Interviewer: One leucine stands out on a helix of the target, restriction endonuclease subunit S from Alteromonadales: an oily spot among acidic and polar side chains. What meets it? Sequences first, with residues numbered straight along each chain.
Target: MQLANVVTIKNGRTFATGIKAHPEPTHKVVQLRDVDERSIDWDRLVDIRIETNRKVGTLEQDQILIVAKGPEKSAVYIDEPAFNNVVATQHFLVLTVNDKETLLPKFLYHYLSSGPIQAWLNGNAGGSYQSSLSKTSLSKLPFPSLSIEQQSLVLEGVESVETEVQLYATLIRARKQQLDQIFSELLKR
Starting nanobody: EVQLVESGGGLVQAGGFLRLSCELRGSTFSQTLDAWFRQAPGKEREFVAGMLRGTFYAEFVKGRFTISRDNAKSTVYLQMSSLKPEDTAIYFCARFAVKRRGNRRETLEYWGRGTQVTVSS

Computed backbone of the complex, before any changes:
Amino acid sequence: MQLANVVTIKNGRTFATGIKAHPEPTHKVVQLRDVDERSIDWDRLVDIRIETNRKVGTLEQDQILIVAKGPEKSAVYIDEPAFNNVVATQHFLVLTVNDKETLLPKFLYHYLSSGPIQAWLNGNAGGSYQSSLSKTSLSKLPFPSLSIEQQSLVLEGVESVETEVQLYATLIRARKQQLDQIFSELLKR
Amino acid sequence: EVQLVESGGGLVQAGGFLRLSCELRGSTFSQTLDAWFRQAPGKEREFVAGMLRGTFYAEFVKGRFTISRDNAKSTVYLQMSSLKPEDTAIYFCARFAVKRRGNRRETLEYWGRGTQVTVSS
């Protein structure tokens, strides 16, 4: 099946005149620069004013942001938004799971972040120097039909592997510090 | 709360042996790197041995020390043999674990207070 069957995809908000801090703000904005290592720096968000009589779509828990422009289509999972009045710019696509009883948002996040899917996203982004992932292209992403139990099993495996990798990185760092010890001993000659 | 308690240090003659123990109290992590480090006078703390899925040793201890774990006792051991005066140091037990914090994974470090090993000639 396709991603659009299980997820609602929306474009981030366009700011025609740019993004400027406002003394009487109504919202905060997530820009590309505010995303680092798959997380949002909530304390760095610019306070802006949006004047409209229409409802403004804001970021909610369990949504996923995808960076739509640039060489990497990094995904960010919204675990717990620090504020309830945050919007994302047009540099992002915002994904909402249609039915959390059939699709775990964290499973979707890891699926989108996986190597094969990142390769797919970059191959379908379009453009030459600034490849851009459209809502239409993302809607066509192949998506597996898995039970909640199967999704949970995959998540447990992913979490275990990521934990193991981080512990090996810690071991590697400790082993490399021994090299510094060798040179420290040589300097004592 | 997580607490590491080392024991088994002391004074030993060169060529002798010691068994260090580290009781890991209050730990609930399913995946950990358990390790021994040492710090000799005037030197930086250095890795001695570690256990994750397998065992790993610093080059200077190859063949002389063995790390092991008894899960029923929540205890990690360092069996030391063929001890040399150069092995004189405070030996620290450490446990490293990973905790998810939003989208980031934080490495947690737990250290014991250390146990003195002194090897005389």

Designer: That leucine is L167. In the starting nanobody, L33 (CDR1), L52 (CDR2) and V98 (CDR3) pack against it. Around them, R53 and R105 form salt bridges with the target's E164 and E162. Structures and outcomes alike are computed, not measured: each verdict reflects how well a structure prediction model rates that mutant's interface. Whether any of these designs really binds is unknown.

Interviewer: The first mutant is Q31M/G102R/N103S, with one swap in CDR1 and two in CDR3. How does it fare?

Designer: It ranks better than the start and becomes the incumbent. Q31 hydrogen bonds to S160; M31 gives that up but covers S160, T163, E164 and L167. G102 hardly meets the target, while R102 packs on W42 and A82. S103 keeps N103's bond to the backbone of Y77 and adds a backbone bond to D79. Wider contact may explain the gain, though the swaps can't be separated.

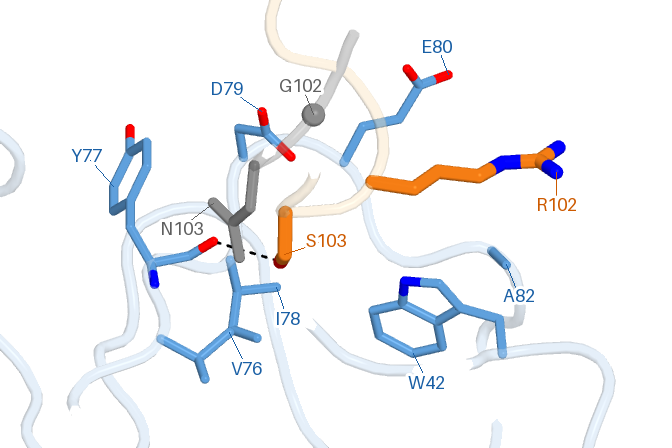
G102R and N103S, old side chains gray and new ones orange, beside the target's W42, Y77, D79 and A82 in blue. These views use one predicted model apiece and draw its polar contacts as dashes; the description keeps to bonds found in a majority of the models.

Interviewer: Next, M31F/R102G/R105K, again across CDR1 and CDR3?

Designer: This one ranks worse, so the incumbent stays. F31 still packs on E164 and L167 but leaves S160 and T163. G102 drops the contacts with W42 and A82. K105 loses R105's salt bridge with E162 and its backbone bond to Q166. Lysine has the same charge as arginine, so charge alone probably isn't enough at 105, but the blame may lie with any of the three.

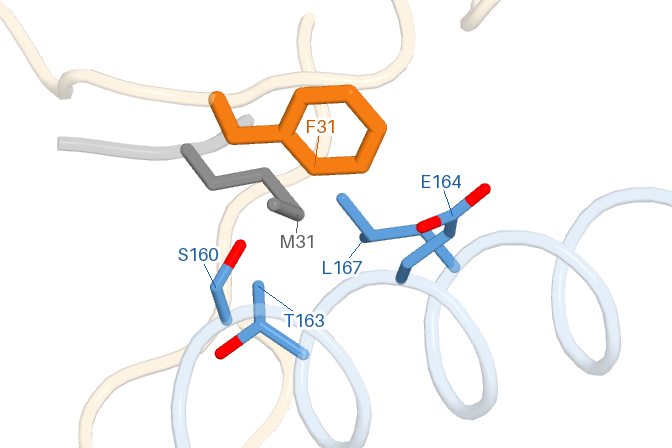
M31F beside the target's S160, T163, E164 and L167.

Interviewer: What about M31L/V98Y/S103W?

Designer: Binding is predicted to weaken greatly, and the incumbent holds. The model settles on no clear placement, so the new contacts can't be read. What is at stake is M31 and V98 on the helix around L167, and S103's bonds to Y77 and D79. Two of the swaps bring in much larger side chains, which may not fit, but nothing here singles one out.

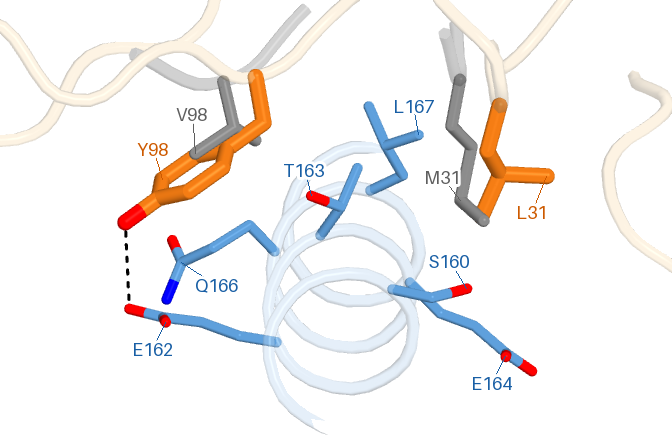
M31L and V98Y beside the target's T163, E164, Q166 and L167.

Interviewer: And T32G/V98N/R105L?

Designer: Far worse in rank; nothing carries forward. G32, like T32, only grazes L167. N98 still sits on T163, Q166 and L167 and even bonds to the backbone of T163. L105 keeps its backbone bond to Q166 but loses the salt bridge with E162. That loss may matter, yet the contacts look too well preserved to explain so large a drop.

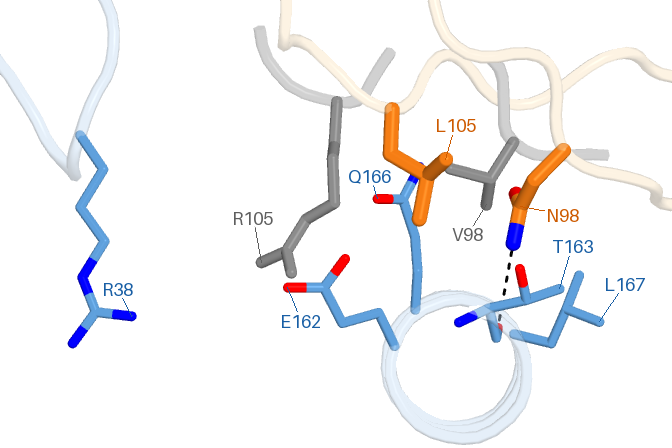
V98N and R105L beside the target's E162, T163, Q166 and L167.

Interviewer: Now a single swap at that CDR3 position, R105Y?

Designer: It ranks level with the incumbent, which therefore stays. Y105 replaces the salt bridge to E162 with a hydrogen bond and packs on E162 and Q166. R105's backbone bond to Q166 goes, as does T107's bond to the same residue. A polar aromatic ring seems able to stand in for the charge, with gains and losses roughly cancelling.

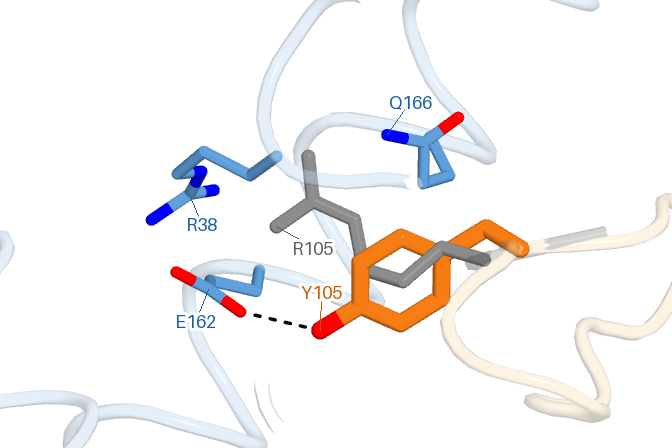
R105Y beside the target's R38, E162 and Q166.

Interviewer: Then F56H/R100Y/R101Y, one swap in CDR2 and two in CDR3?

Designer: Stronger binding is predicted, and this mutant is the new incumbent. H56 keeps F56's contact with L171 but leaves Y168. R100 packs only on D79; Y100 packs on Y77 as well and hydrogen bonds to its backbone. Y101, like R101, stays at the fringe near D79 and E80. Tyrosine at 100 may suit Y77 through its ring, but the swaps came together.

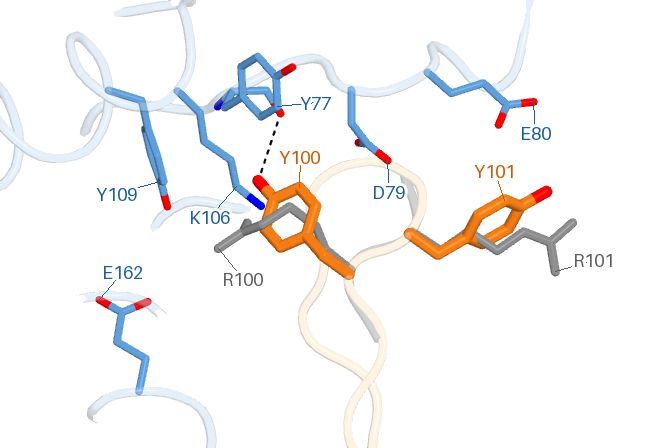
R100Y and R101Y beside the target's Y77, D79, E80 and K106.

Interviewer: Y57L/R102N/R105Y, on that new background?

Designer: It's expected to reduce affinity, and the incumbent remains. L57 makes a backbone bond to R175, which Y57 barely touches. N102 bonds to W42 but loses R102's contact with A82 and backbone bond to D79. Y105 exchanges salt bridges with E159 and E162 for packing, plus a bond to H110. The shorter N102 may simply reach less, though that isn't isolated.

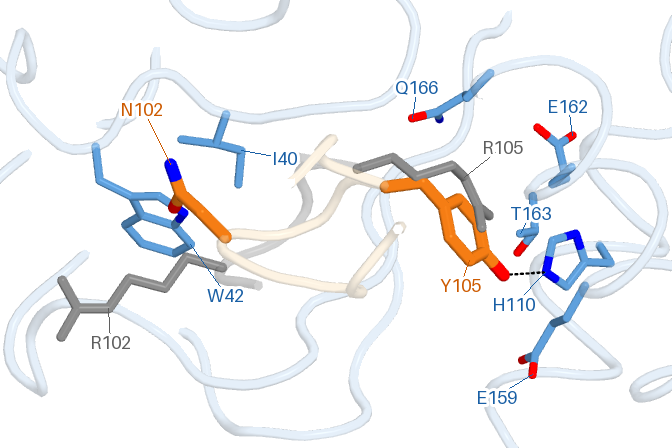
R102N and R105Y beside the target's W42, H110, E159, E162 and Q166.

Interviewer: L33Y/S103M/T107L?

Designer: Much worse in rank, and again no trustworthy placement to read. The incumbent keeps L33 on L167, T170 and L171, S103 bonded to Y77 and D79, and T107 bonded to Q166. M103 and L107 lack the hydroxyl groups of the residues they replace, a plausible cost, but one shared with L33Y.

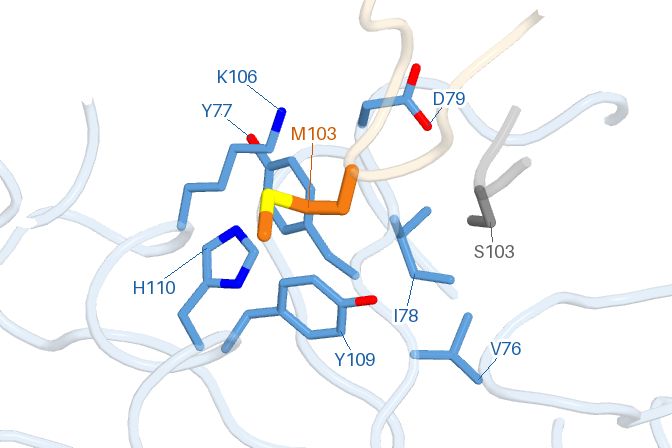
S103M, with the mutant laid onto the earlier design's pose, beside the target's Y77, D79, K106 and Y109.

Interviewer: L33Y returns in L33Y/R105S/E106D. What happens?

Designer: Predicted binding falls sharply, so the incumbent is unchanged. Here too the mutant's pose is unclear. R105 has salt bridges with E159 and E162, which a short, uncharged serine can't form. E106 barely meets Q166, so D106 has little contact to lose. The loss can't be pinned on one swap.

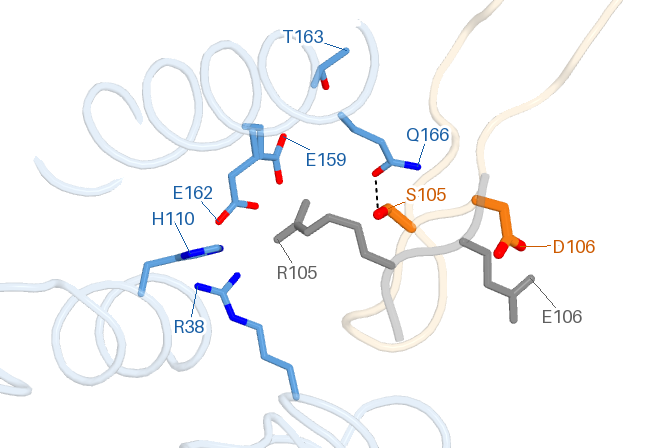
R105S and E106D beside the target's H110, E159, E162 and Q166.

Interviewer: A lighter touch in CDR1: L33V alone?

Designer: Even so, it ranks far worse and is set aside. V33 still packs on L167 but lets go of T170 and L171. Backbone bonds from F47 to Q178 and from L52 to Y168 vanish too. Valine is smaller than leucine, and probably too small to cover this patch.

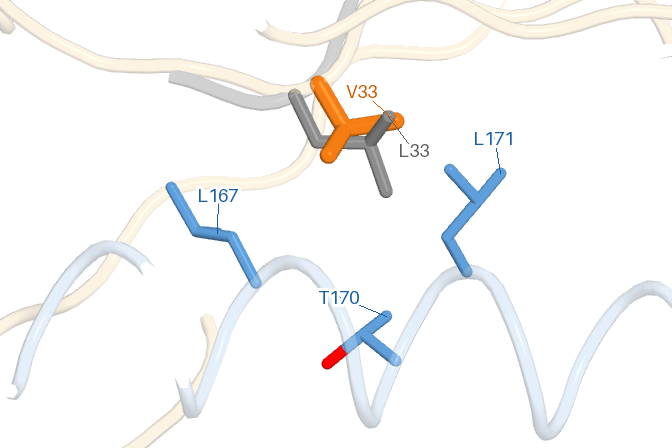
L33V beside the target's L167, T170 and L171.

Interviewer: H56F/Y100R/S103N puts the starting residues back at three positions. The result?

Designer: A large predicted weakening; the incumbent stands. F56 regains Y168 alongside L171. R100 gains a salt bridge with E159 but leaves Y77 and D79. N103 keeps its bond to the backbone of Y77 and loses the backbone bond to D79. R100 also sits near K106, and like charges repel, which may contribute to the combined loss.

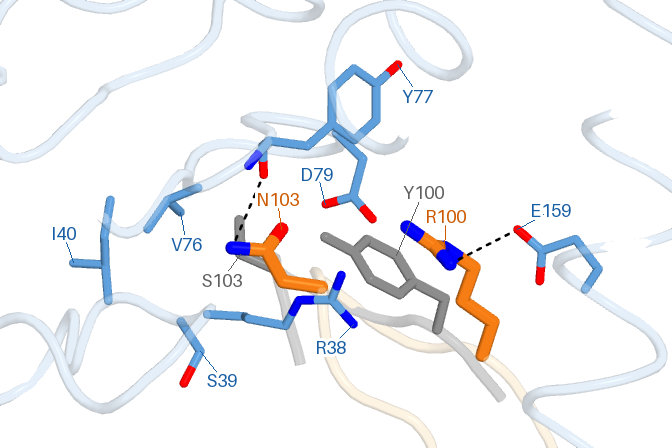
Y100R and S103N beside the target's Y77, D79 and E159.

Interviewer: R53K/R104Y/R105N, in CDR2 and CDR3?

Designer: Affinity is expected to drop steeply, and none of it is kept. K53 holds the salt bridge with E164 but leaves Y168. Y104 loses R104's contact with S39. N105 hardly reaches E162 or Q166, and Y100 moves off Y77 and D79. Asparagine can't replace R105's salt bridges, a likely part of the problem.

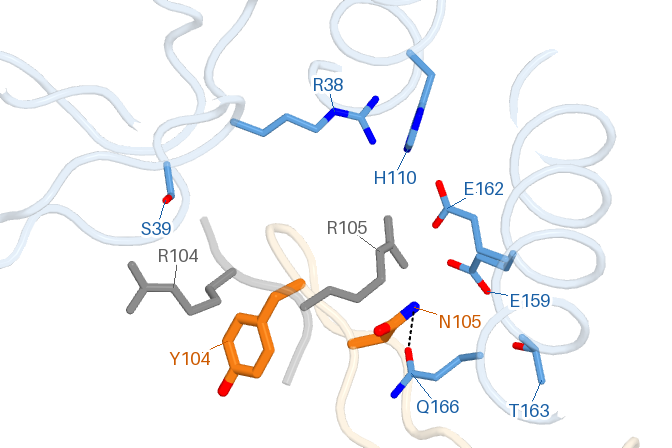
R104Y and R105N beside the target's S39, E159, E162 and Q166.

Interviewer: V98N, this time by itself?

Designer: It ranks far worse, and the incumbent stays. V98 packs on T163, Q166 and L167; for N98 the model offers no dependable pose. With a single swap, the loss belongs to this position. A polar amide is probably a poor match for L167.

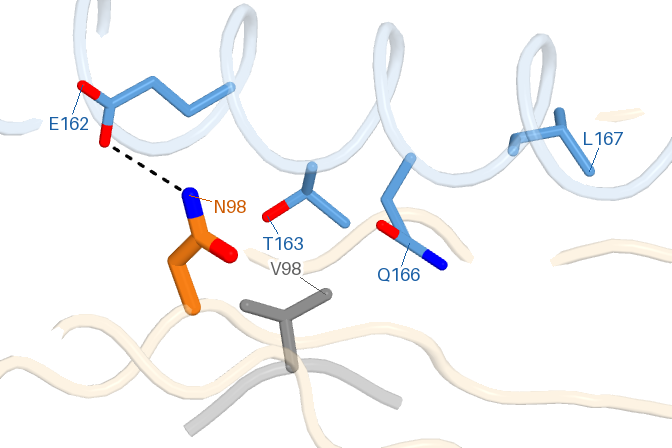
V98N beside the target's T163, Q166 and L167.

Interviewer: T107N, also alone in CDR3?

Designer: Much weaker binding is predicted, so T107 remains. It hydrogen bonds to Q166, which N107 merely grazes. Y100 also loses Y77. Both side chains are polar, so polarity alone is evidently not enough; the different size may be what matters.

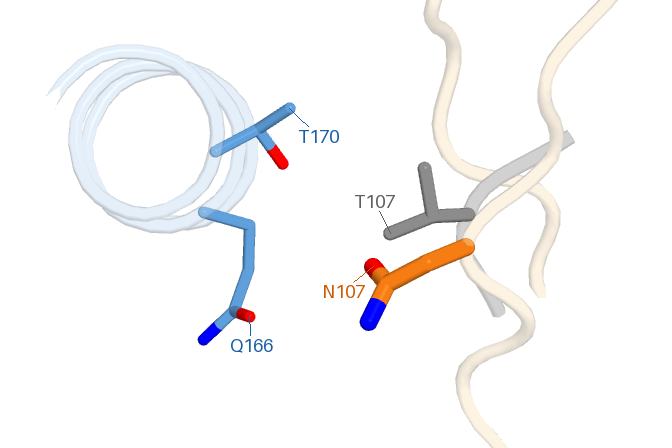
T107N beside the target's Q166 and T170.

Interviewer: H56S, a single CDR2 swap?

Designer: Far worse, with no readable pose, and H56 is retained. The histidine packs on L171. Serine is small and has no ring, so it probably leaves that leucine poorly covered.

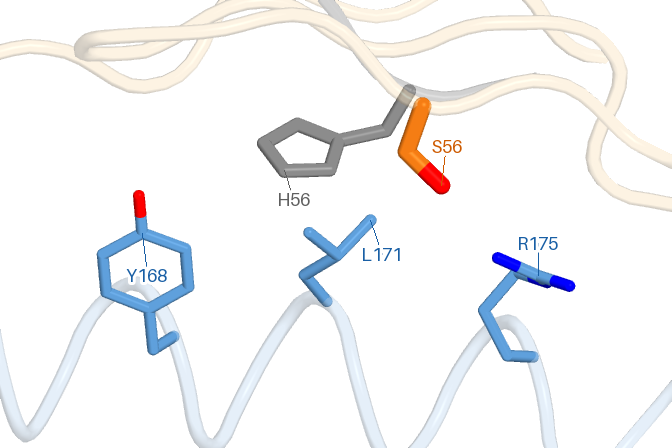
H56S, with the mutant laid onto the earlier design's pose, beside the target's Y168, L171 and R175.

Interviewer: R105Y again, alone, but now with H56, Y100 and Y101 in place?

Designer: Now it ranks better, and becomes the incumbent. Y105 gives up salt bridges with E159 and E162, yet packs on both, hydrogen bonds to E159 and H110, and keeps the backbone bond to Q166. R105 also sat near the target's R38, so removing that like charge may help. The same swap was neutral earlier, so its value seems to depend on its neighbours.

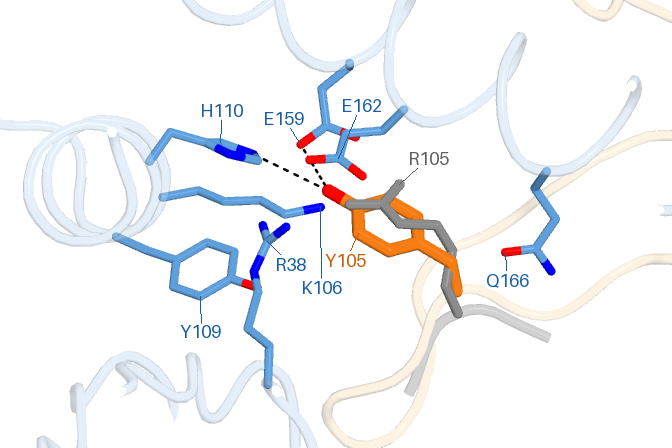
R105Y beside the target's R38, H110, E159, E162 and Q166.

Interviewer: S103I?

Designer: It ranks far worse, and S103 stays. I103 packs on Y77, K106 and Y109, but the bonds to Y77 and D79 disappear, and Y100 loses its own bond to Y77. Isoleucine's side chain can't hydrogen bond, and the extra packing apparently doesn't compensate.

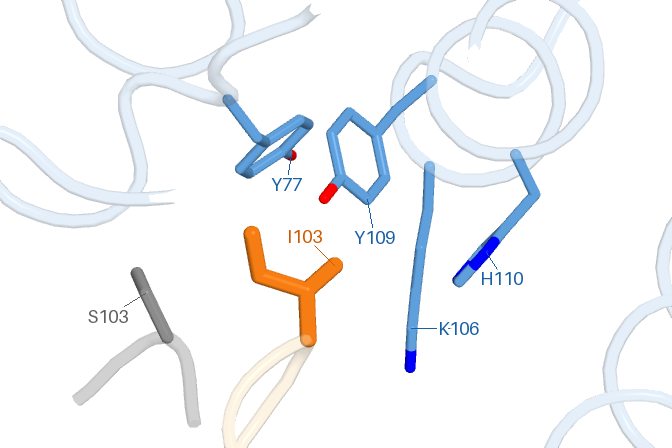
S103I, with the old binder laid onto the new pose, beside the target's Y77, K106 and Y109.

Interviewer: And Y100M/R102D/R104P?

Designer: A severe loss of affinity is predicted; the incumbent survives. M100 leaves Y77 for E159 and E162. D102 gives up W42 and A82 and packs on D79, while P104 packs on R38 and S39. S103 loses both its bonds. An acid beside D79 probably invites repulsion, though three swaps share the result.

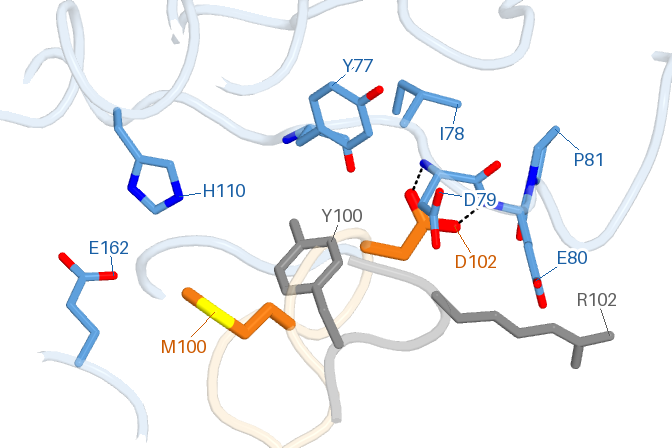
Y100M and R102D beside the target's Y77, D79, E80 and E162.

Interviewer: So which design finishes on top?

Designer: The mutant that added R105Y to the H56/Y100/Y101 background. Relative to the start it carries Q31M/F56H/R100Y/R101Y/G102R/N103S/R105Y, and it ranks far better.
Final design: EVQLVESGGGLVQAGGFLRLSCELRGSTFSMTLDAWFRQAPGKEREFVAGMLRGTHYAEFVKGRFTISRDNAKSTVYLQMSSLKPEDTAIYFCARFAVKYYRSRYETLEYWGRGTQVTVSS

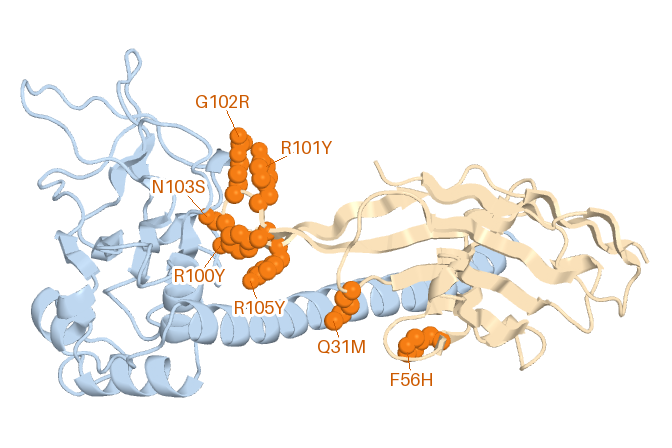
The whole final complex, target pale blue and binder pale orange, with side chains that differ from the start as orange spheres.

Interviewer: What does this target want from a binder?

Designer: The predictions favor an oily core against L167 and L171. Leucine at 33 and valine at 98 carry it: trimming the first or making the second polar is costly even alone. Histidine at 56 beats serine, while phenylalanine there was never tested alone.

Around that core, they favor precise polar contacts. Position 103 wants a small hydroxyl side chain for Y77, not a bulky oily one, and threonine at 107 suits Q166 better than asparagine. Tyrosine at 105 suits E159, E162 and H110, at least with tyrosine at 100.

The evidence is softer where swaps came together: methionine at 31, tyrosine at 100 for Y77, and arginine at 102 near W42 and D79. Arginine at 53, facing E164, was challenged only by lysine, in company. Avoid shrinking or polarizing the core, trading the bonds at 103 for grease and, more tentatively, placing an acid near D79.